The target was an SMI1/KNR4 family protein from Eubacteriales.

Target sequence: MNKEVLEQAQNLIMRVSMLDTKNIGRVATLDEIKSLQKDLDNRVPAWYIELISTIPLINLEFGFQEFEPEEGFDGISYLTWAEPDTIKEECIDAVPGCAVFDKGYICIASCSHSSGDPFFISIDEGYNPPVYRMDHNYGEDTEDILMMGKYKIAESLSNLFKNAFIE

Starting minibinder sequence: PPASREELAALQEAAMEEALRVVEASQKLVAASGSNSPYGGMTKEEQDQLFEIDMRLAELFDAIEDGDVEKLRELLQ

Predicted starting complex, target first:
Amino acid sequence: MNKEVLEQAQNLIMRVSMLDTKNIGRVATLDEIKSLQKDLDNRVPAWYIELISTIPLINLEFGFQEFEPEEGFDGISYLTWAEPDTIKEECIDAVPGCAVFDKGYICIASCSHSSGDPFFISIDEGYNPPVYRMDHNYGEDTEDILMMGKYKIAESLSNLFKNAFIE
Amino acid sequence: PPASREELAALQEAAMEEALRVVEASQKLVAASGSNSPYGGMTKEEQDQLFEIDMRLAELFDAIEDGDVEKLRELLQ
């Protein structure tokens, strides 16, 4: 696993542990990981399996600065880290994920608020990849989604964890 | 010795199975200690066991990701 991803994920969990929290994560189980890789044809990278099996991120909710703050609007959006069943559903059964799965995109989280937009990484962008939100209402065409419905929300996975807001 | 593409894939699959069994062992050790923190409730012996488990996990996952045939053969002996 990338050293900075590990450090910032551990730091995030430490910050969560300092709060009186019902917002706690869990690790993926052995059975969940086996079922996930079977359904996704072993497309989930080993470093990501390491991350979700050793760091209790699953079902953790945190905020990130998606938009510039304005009067009356803080610009903070919230995500929930995807459990294996959510990853499978978003990559296989749901738009936009099923339309971009063959292009190397794996769901890692979903929006906690009303939109329900899923969040993705590309397995082709290294061990500390950018994080993208994809518009679940944009359409079903792979090229249209990737060109017009994909939004980078963090330059890297470690940056997402580092800048996370915990309440 | 060099490995075929098929041999490498088989080693990576076996190493992933071993890695996931080691993860389960780590989770059971933490649960048996009754601790929710890195330091609370664990004996020195339990802490040393967890450290060795974490080192083995790091080696297994790194070897899988790197496709390191010699390391995979070593770890699976």

All structures, and every gain, loss or lack of change described here, were computed rather than measured.

## Design 1

The binder replacements Pro1Gln, Ser35Arg, Phe61Met and Asp62Glu were together predicted to be tolerated. In the second helix, Met61 kept phenylalanine's packing against target Ala46 and Ile49 but not Glu50. Glu62 gave up a hydrogen bond to the backbone of target Met1, yet escaped the like charge of Glu50, so these effects may have offset each other. Loop positions 1 and 35 made no lasting contact. The starting binder remained the current lead.

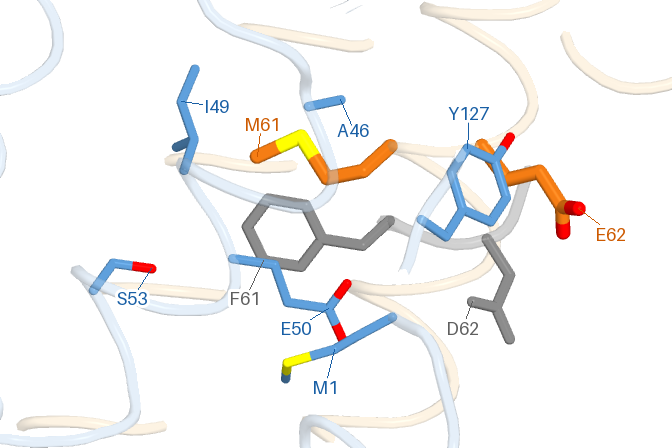
Phe61Met and Asp62Glu near target Met1, Ala46, Ile49 and Glu50, with old side chains in gray, new ones in orange and target residues in blue. Throughout, dashed lines are the polar contacts of just the one model drawn; the text goes by what most predictions agree on, which may be fewer bonds.

## Design 2

Glu17His, in the first helix, left predicted binding essentially unchanged and was not kept. Glutamate had formed a salt bridge with target Lys34, whereas histidine found no stable partner, suggesting that this ion pair contributed little.

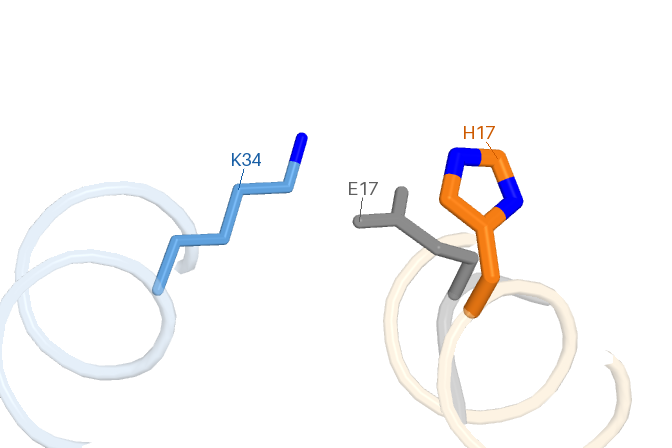
Glu17His beside target Lys34.

## Design 3

Met16Gly was predicted to bind worse than the current lead. Methionine in the first helix had rested against target Ala46 and Ile49; with glycine, the binder could not be placed reliably. Glycine removes the hydrophobic side chain and tends to weaken helices, and either could have mattered.

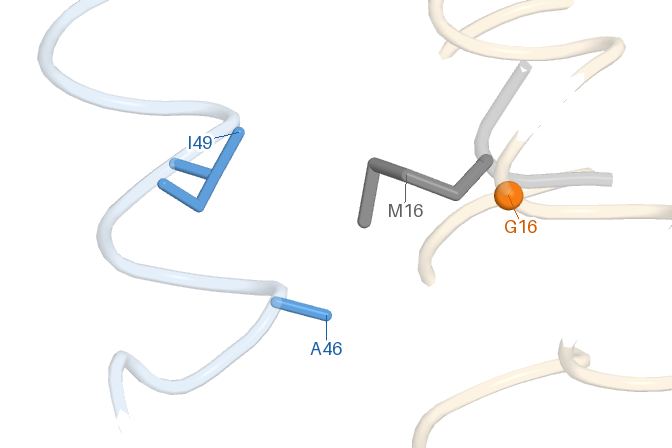
Met16Gly near target Ala46 and Ile49.

## Design 4

Combining Glu17Leu, Leu20Phe, Arg21Leu and Glu65Arg was computed to be unfavorable, and left the binding mode uncertain. Binder Leu20 had packed against target Leu30 and Ile33, while Glu65 had hydrogen-bonded to the backbone of target Ala46 and Trp47. Arginine cannot accept such bonds, and phenylalanine may have fitted poorly. The Glu17 salt bridge was also removed, whereas Arg21 had no regular partner to lose. No single cause could be separated.

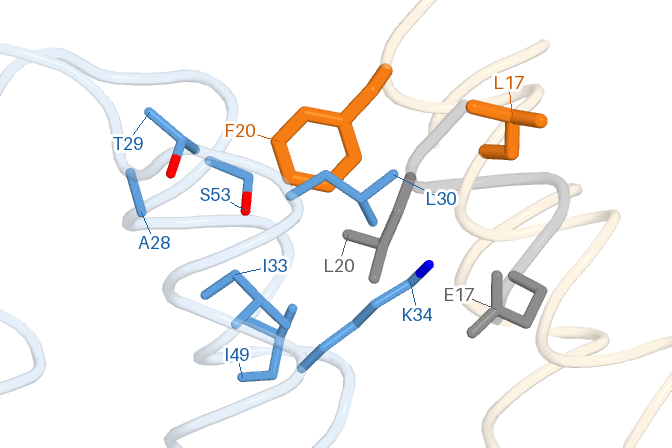
Leu20Phe and Glu17Leu near target Leu30, Ile33 and Lys34.

## Design 5

Ala3Pro was predicted to be neutral and was not adopted. Neither residue engaged the target from this loop at the binder's N-terminus.

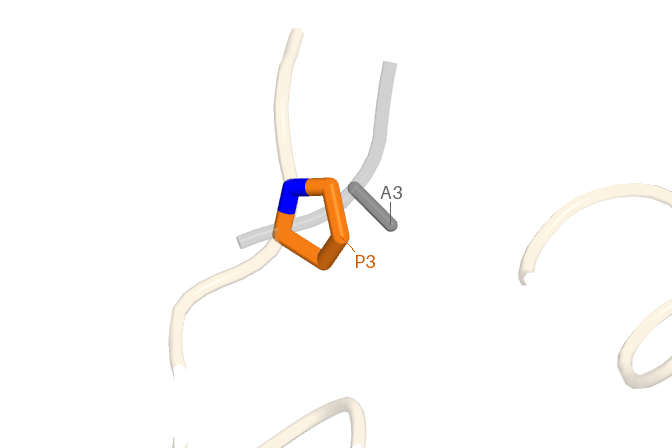
Ala3Pro, with no target residue close enough to be drawn.

## Design 6

With Leu20Asn, the binder was less likely to bind, by the model. Leucine had covered target Leu30 and Ile33, and the asparagine variant had no dependable docked structure. A polar amide was probably a poor match for these aliphatic side chains.

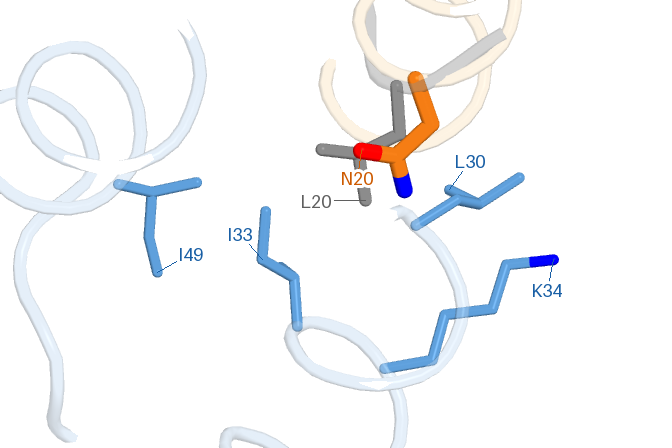
Leu20Asn, laid onto the earlier design's pose, near target Leu30 and Ile33.

## Design 7

Leu20Phe, Gln27Val, Ala58Lys and Phe61Tyr were jointly predicted to destabilize the complex, and no clear binding mode emerged. Binder Gln27 had only grazed target Val27 and Ser53, as Ala58 had Glu50. Leu20 and Phe61 had supplied substantial hydrophobic packing, so added bulk at both was a plausible, but unisolated, cause.

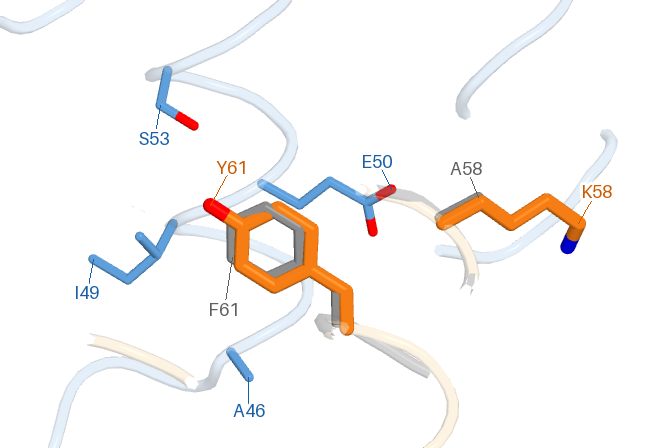
Phe61Tyr and Ala58Lys, laid onto the earlier design's pose, near target Ala46, Ile49 and Glu50.

## Design 8

Glu24Asp made no appreciable difference to predicted binding, and the current lead stood. The shorter acid lost only a marginal contact between the first helix and target Leu30.

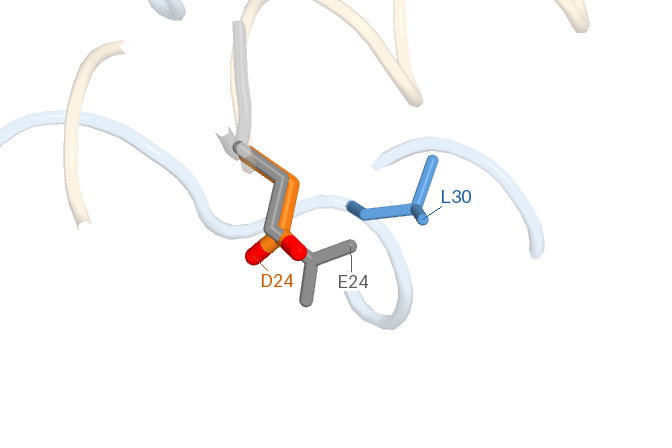
Glu24Asp beside target Leu30.

## Design 9

Ser26His was predicted to bind far better and became the current lead. Serine had made no sustained contact, whereas the larger imidazole ring reached from the first helix to pack against target Thr54. Binder Gln27 also gained a hydrogen bond to the backbone of target Ala28, and Leu20 and Glu24 gained packing against target Lys34 and Leu30, respectively. Although binder Met16 lost target Ile49, histidine appeared to seat the helix more fully.

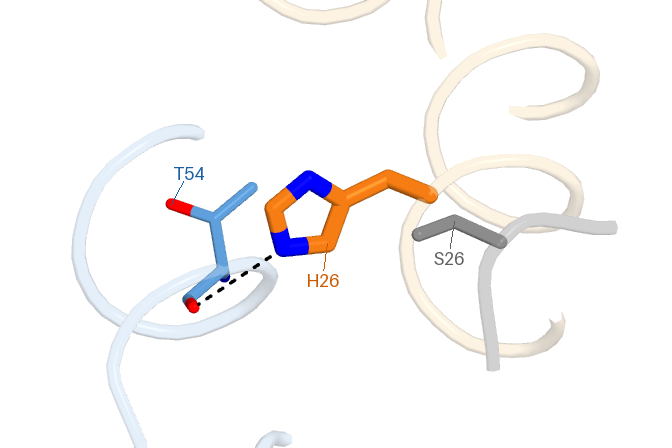
Ser26His beside target Thr54.

## Design 10

Ile64Trp was computed to be strongly unfavorable. Isoleucine in the second helix had lain against target Ala46, but the tryptophan variant could not be positioned with confidence. The indole may have been too large to preserve this close contact.

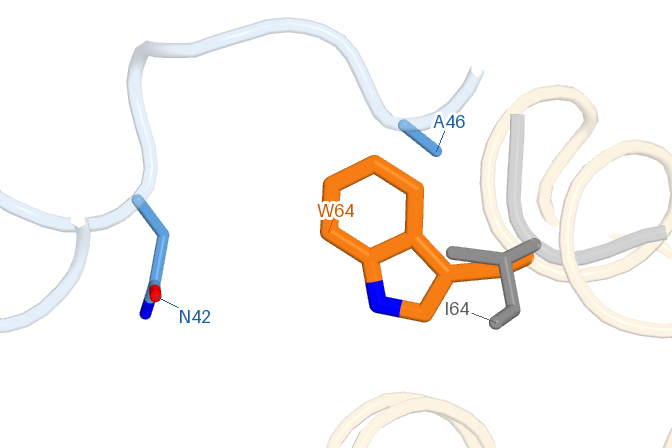
Ile64Trp near target Asn42 and Ala46.

## Design 11

Ile64Gln made the binder much less likely to bind, by the model. Glutamine only brushed target Ala46, and new packing by binder Pro38 and Tyr39, against target Pro56 and Gln10, did not compensate. The weaker Ala46 contact may have contributed, although it hardly explained so large a decline.

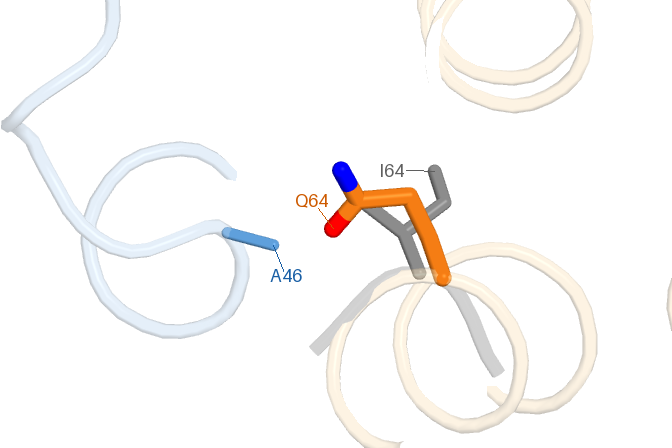
Ile64Gln beside target Ala46.

## Design 12

Together, Leu20Phe, Glu24Gln, Asp62Arg and Ile64Leu were predicted to be highly damaging. Phe20 still touched target Leu30 and Ile33, but exchanged Lys34 for Thr29 and Ser53, and the binder shifted. Gln24 and Arg62 lost their predecessors' contacts, and Leu64 scarcely reached target Ala46. Binder Val23, His26 and Gln27 also lost packing, despite regained contacts at Met16 and Glu17. The larger ring may have displaced the first helix, though its effect was not isolated.

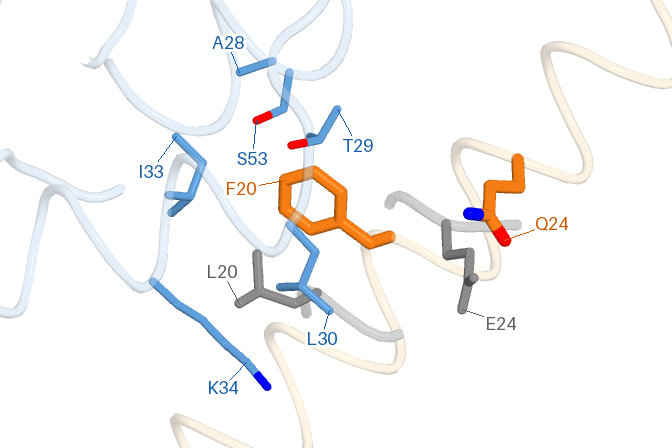
Leu20Phe and Glu24Gln near target Thr29, Leu30, Ile33 and Ser53.

## Design 13

Glu65Asp was predicted to stabilize the complex and was carried forward with His26 as the current lead. Both acids hydrogen-bonded from the second helix to the backbone of target Ala46 and Trp47, and packed against Ala46 and Tyr127. The contacts therefore did not explain the gain. The shorter aspartate may have held the same bonds at a smaller cost in flexibility.

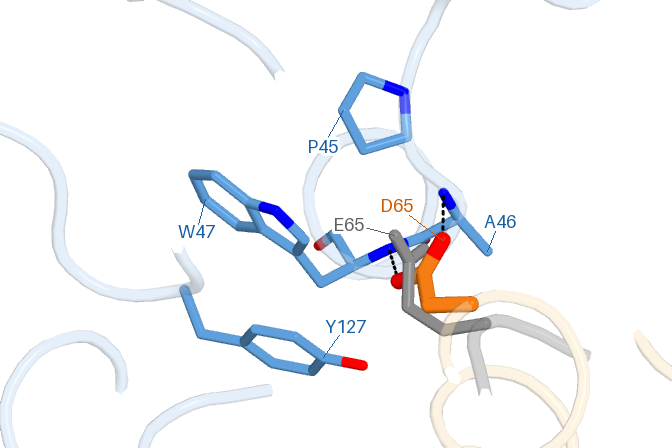
Glu65Asp near target Pro45, Ala46, Trp47 and Tyr127.

## Design 14

The variant carrying Leu20Asp, Gln27Ser, Ala58Val and Phe61Leu was predicted to bind far worse, with no reliable placement on the target. Aspartate introduced a charge where leucine had met target Leu30 and Ile33. Serine was probably too short for glutamine's hydrogen bonds to the backbone of target Ala28 and Ser53, and Leu61 offered less surface than phenylalanine. These changes, and that at the peripheral position 58, could not be weighed separately.

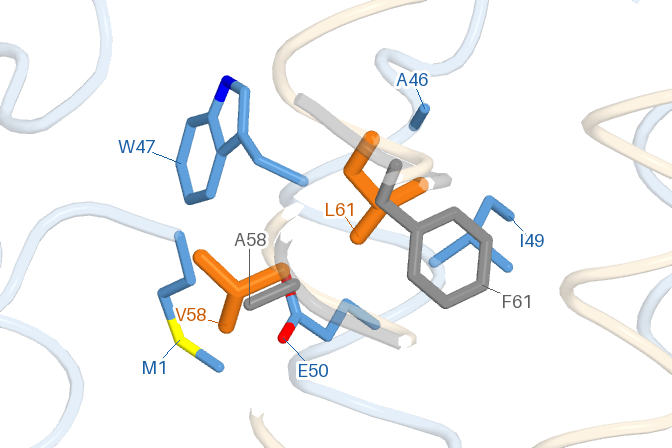
Phe61Leu and Ala58Val, laid onto the earlier design's pose, near target Ala46, Ile49 and Glu50.

## Design 15

Tyr39Ala, Leu57Lys, Ala58Glu and Phe61Gln were collectively computed to be very unfavorable, leaving the complex poorly defined. Binder Tyr39, Leu57 and Ala58 had made only glancing contacts, whereas Phe61 had covered target Ala46, Ile49 and Glu50. Loss of that hydrophobic ring was one likely contributor, and repulsion between binder Glu58 and target Glu50 was possibly another.

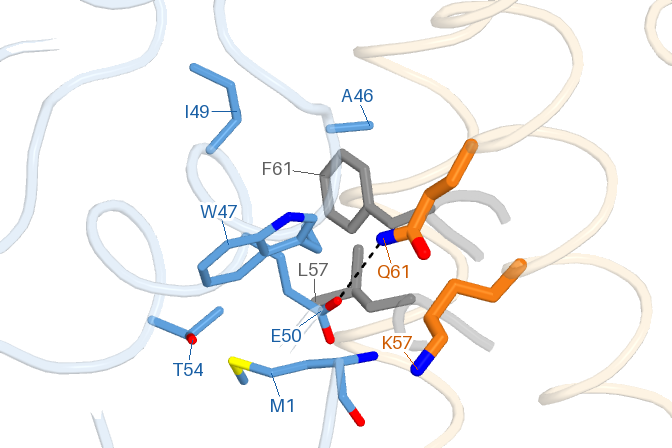
Phe61Gln and Leu57Lys near target Ala46, Ile49, Glu50 and Thr54.

## Design 16

Met16Phe, Asn36Arg, Ser37Ile and Val69Ala were predicted to be advantageous as a group, and all entered the current lead. Phe16 packed against target Ile33 and Ile49, where methionine had reached only Ala46. In the binder's loop, Arg36 gained contact with target Ile24, and Ile37 nestled against target Ile13, Met14, Ser17 and Ile24, where serine had merely skimmed Ser17. Position 69, in the third helix, stayed out of the interface. Broader hydrophobic burial probably helped, but no replacement could be credited alone.

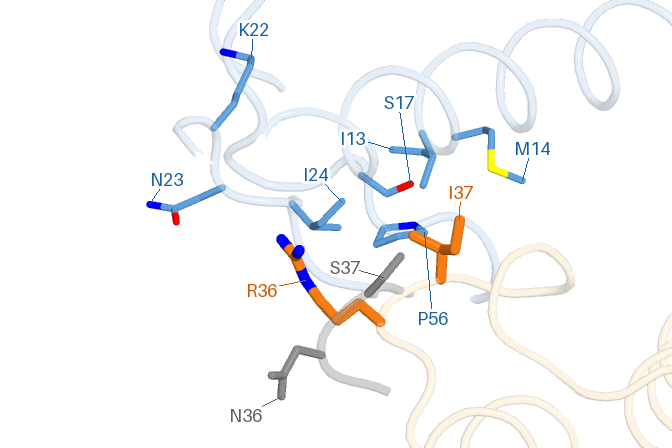
Ser37Ile and Asn36Arg, with the old binder laid onto the new pose, near target Ile13, Met14, Ser17 and Ile24.

## Design 17

Ile64Glu was predicted to be tolerated, without displacing the current lead. Glutamate preserved the packing against target Ala46, presumably through its methylene groups, while binder Phe16 traded target Ile49 for Gln37. Position 64 thus did not strictly need a hydrophobic residue. The contrast with glutamine might have reflected the retained contact or the intervening replacements.

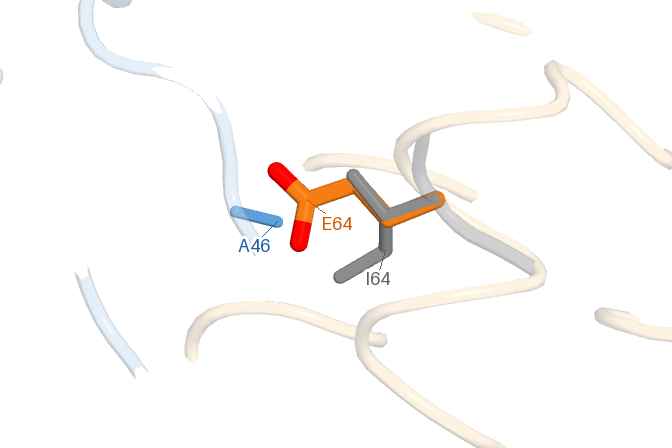
Ile64Glu beside target Ala46.

## The final design

Design 16 was the best overall, carrying Met16Phe, Ser26His, Asn36Arg, Ser37Ile, Glu65Asp and Val69Ala. It was predicted to bind far better than the starting binder, through a confidently modelled interface.

Final sequence: PPASREELAALQEAAFEEALRVVEAHQKLVAASGSRIPYGGMTKEEQDQLFEIDMRLAELFDAIDDGDAEKLRELLQ

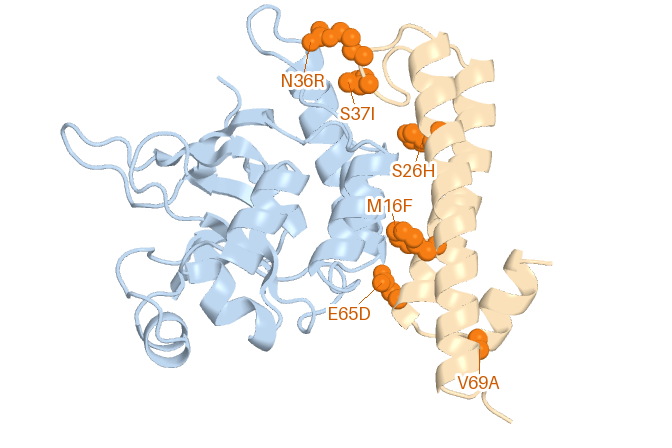
The final complex, with the target in pale blue, the binder in pale orange and side chains that differ from the start as orange spheres.

## What the predictions favored

The predictions favored hydrophobic coverage of target Leu30, Ile33, Ala46 and Ile49. This came from methionine or phenylalanine at binder position 16, leucine at 20 and phenylalanine at 61, where methionine was tolerated in one combination. Position 64 appeared to need a side chain that stayed packed against target Ala46, as isoleucine and glutamate did. Isoleucine at 37 and arginine at 36, adopted as part of a group, extended the interface to the patch around target Ile24.

Polar contacts with the target's backbone complemented this packing. Binder His26 packed against target Thr54 and, in the final complex, hydrogen-bonded to its backbone, while binder Gln27 bonded to target Ala28 and Ser53. Aspartate was preferred to glutamate at 65, facing target Ala46 and Trp47. The salt bridge from binder position 17 appeared dispensable.

The predictions argued against glycine at 16, asparagine at 20, and tryptophan or glutamine at 64. Phenylalanine or aspartate at 20, tyrosine, leucine or glutamine at 61, leucine at 64 and arginine at 65 also warranted caution, although they were tested only within unfavorable combinations.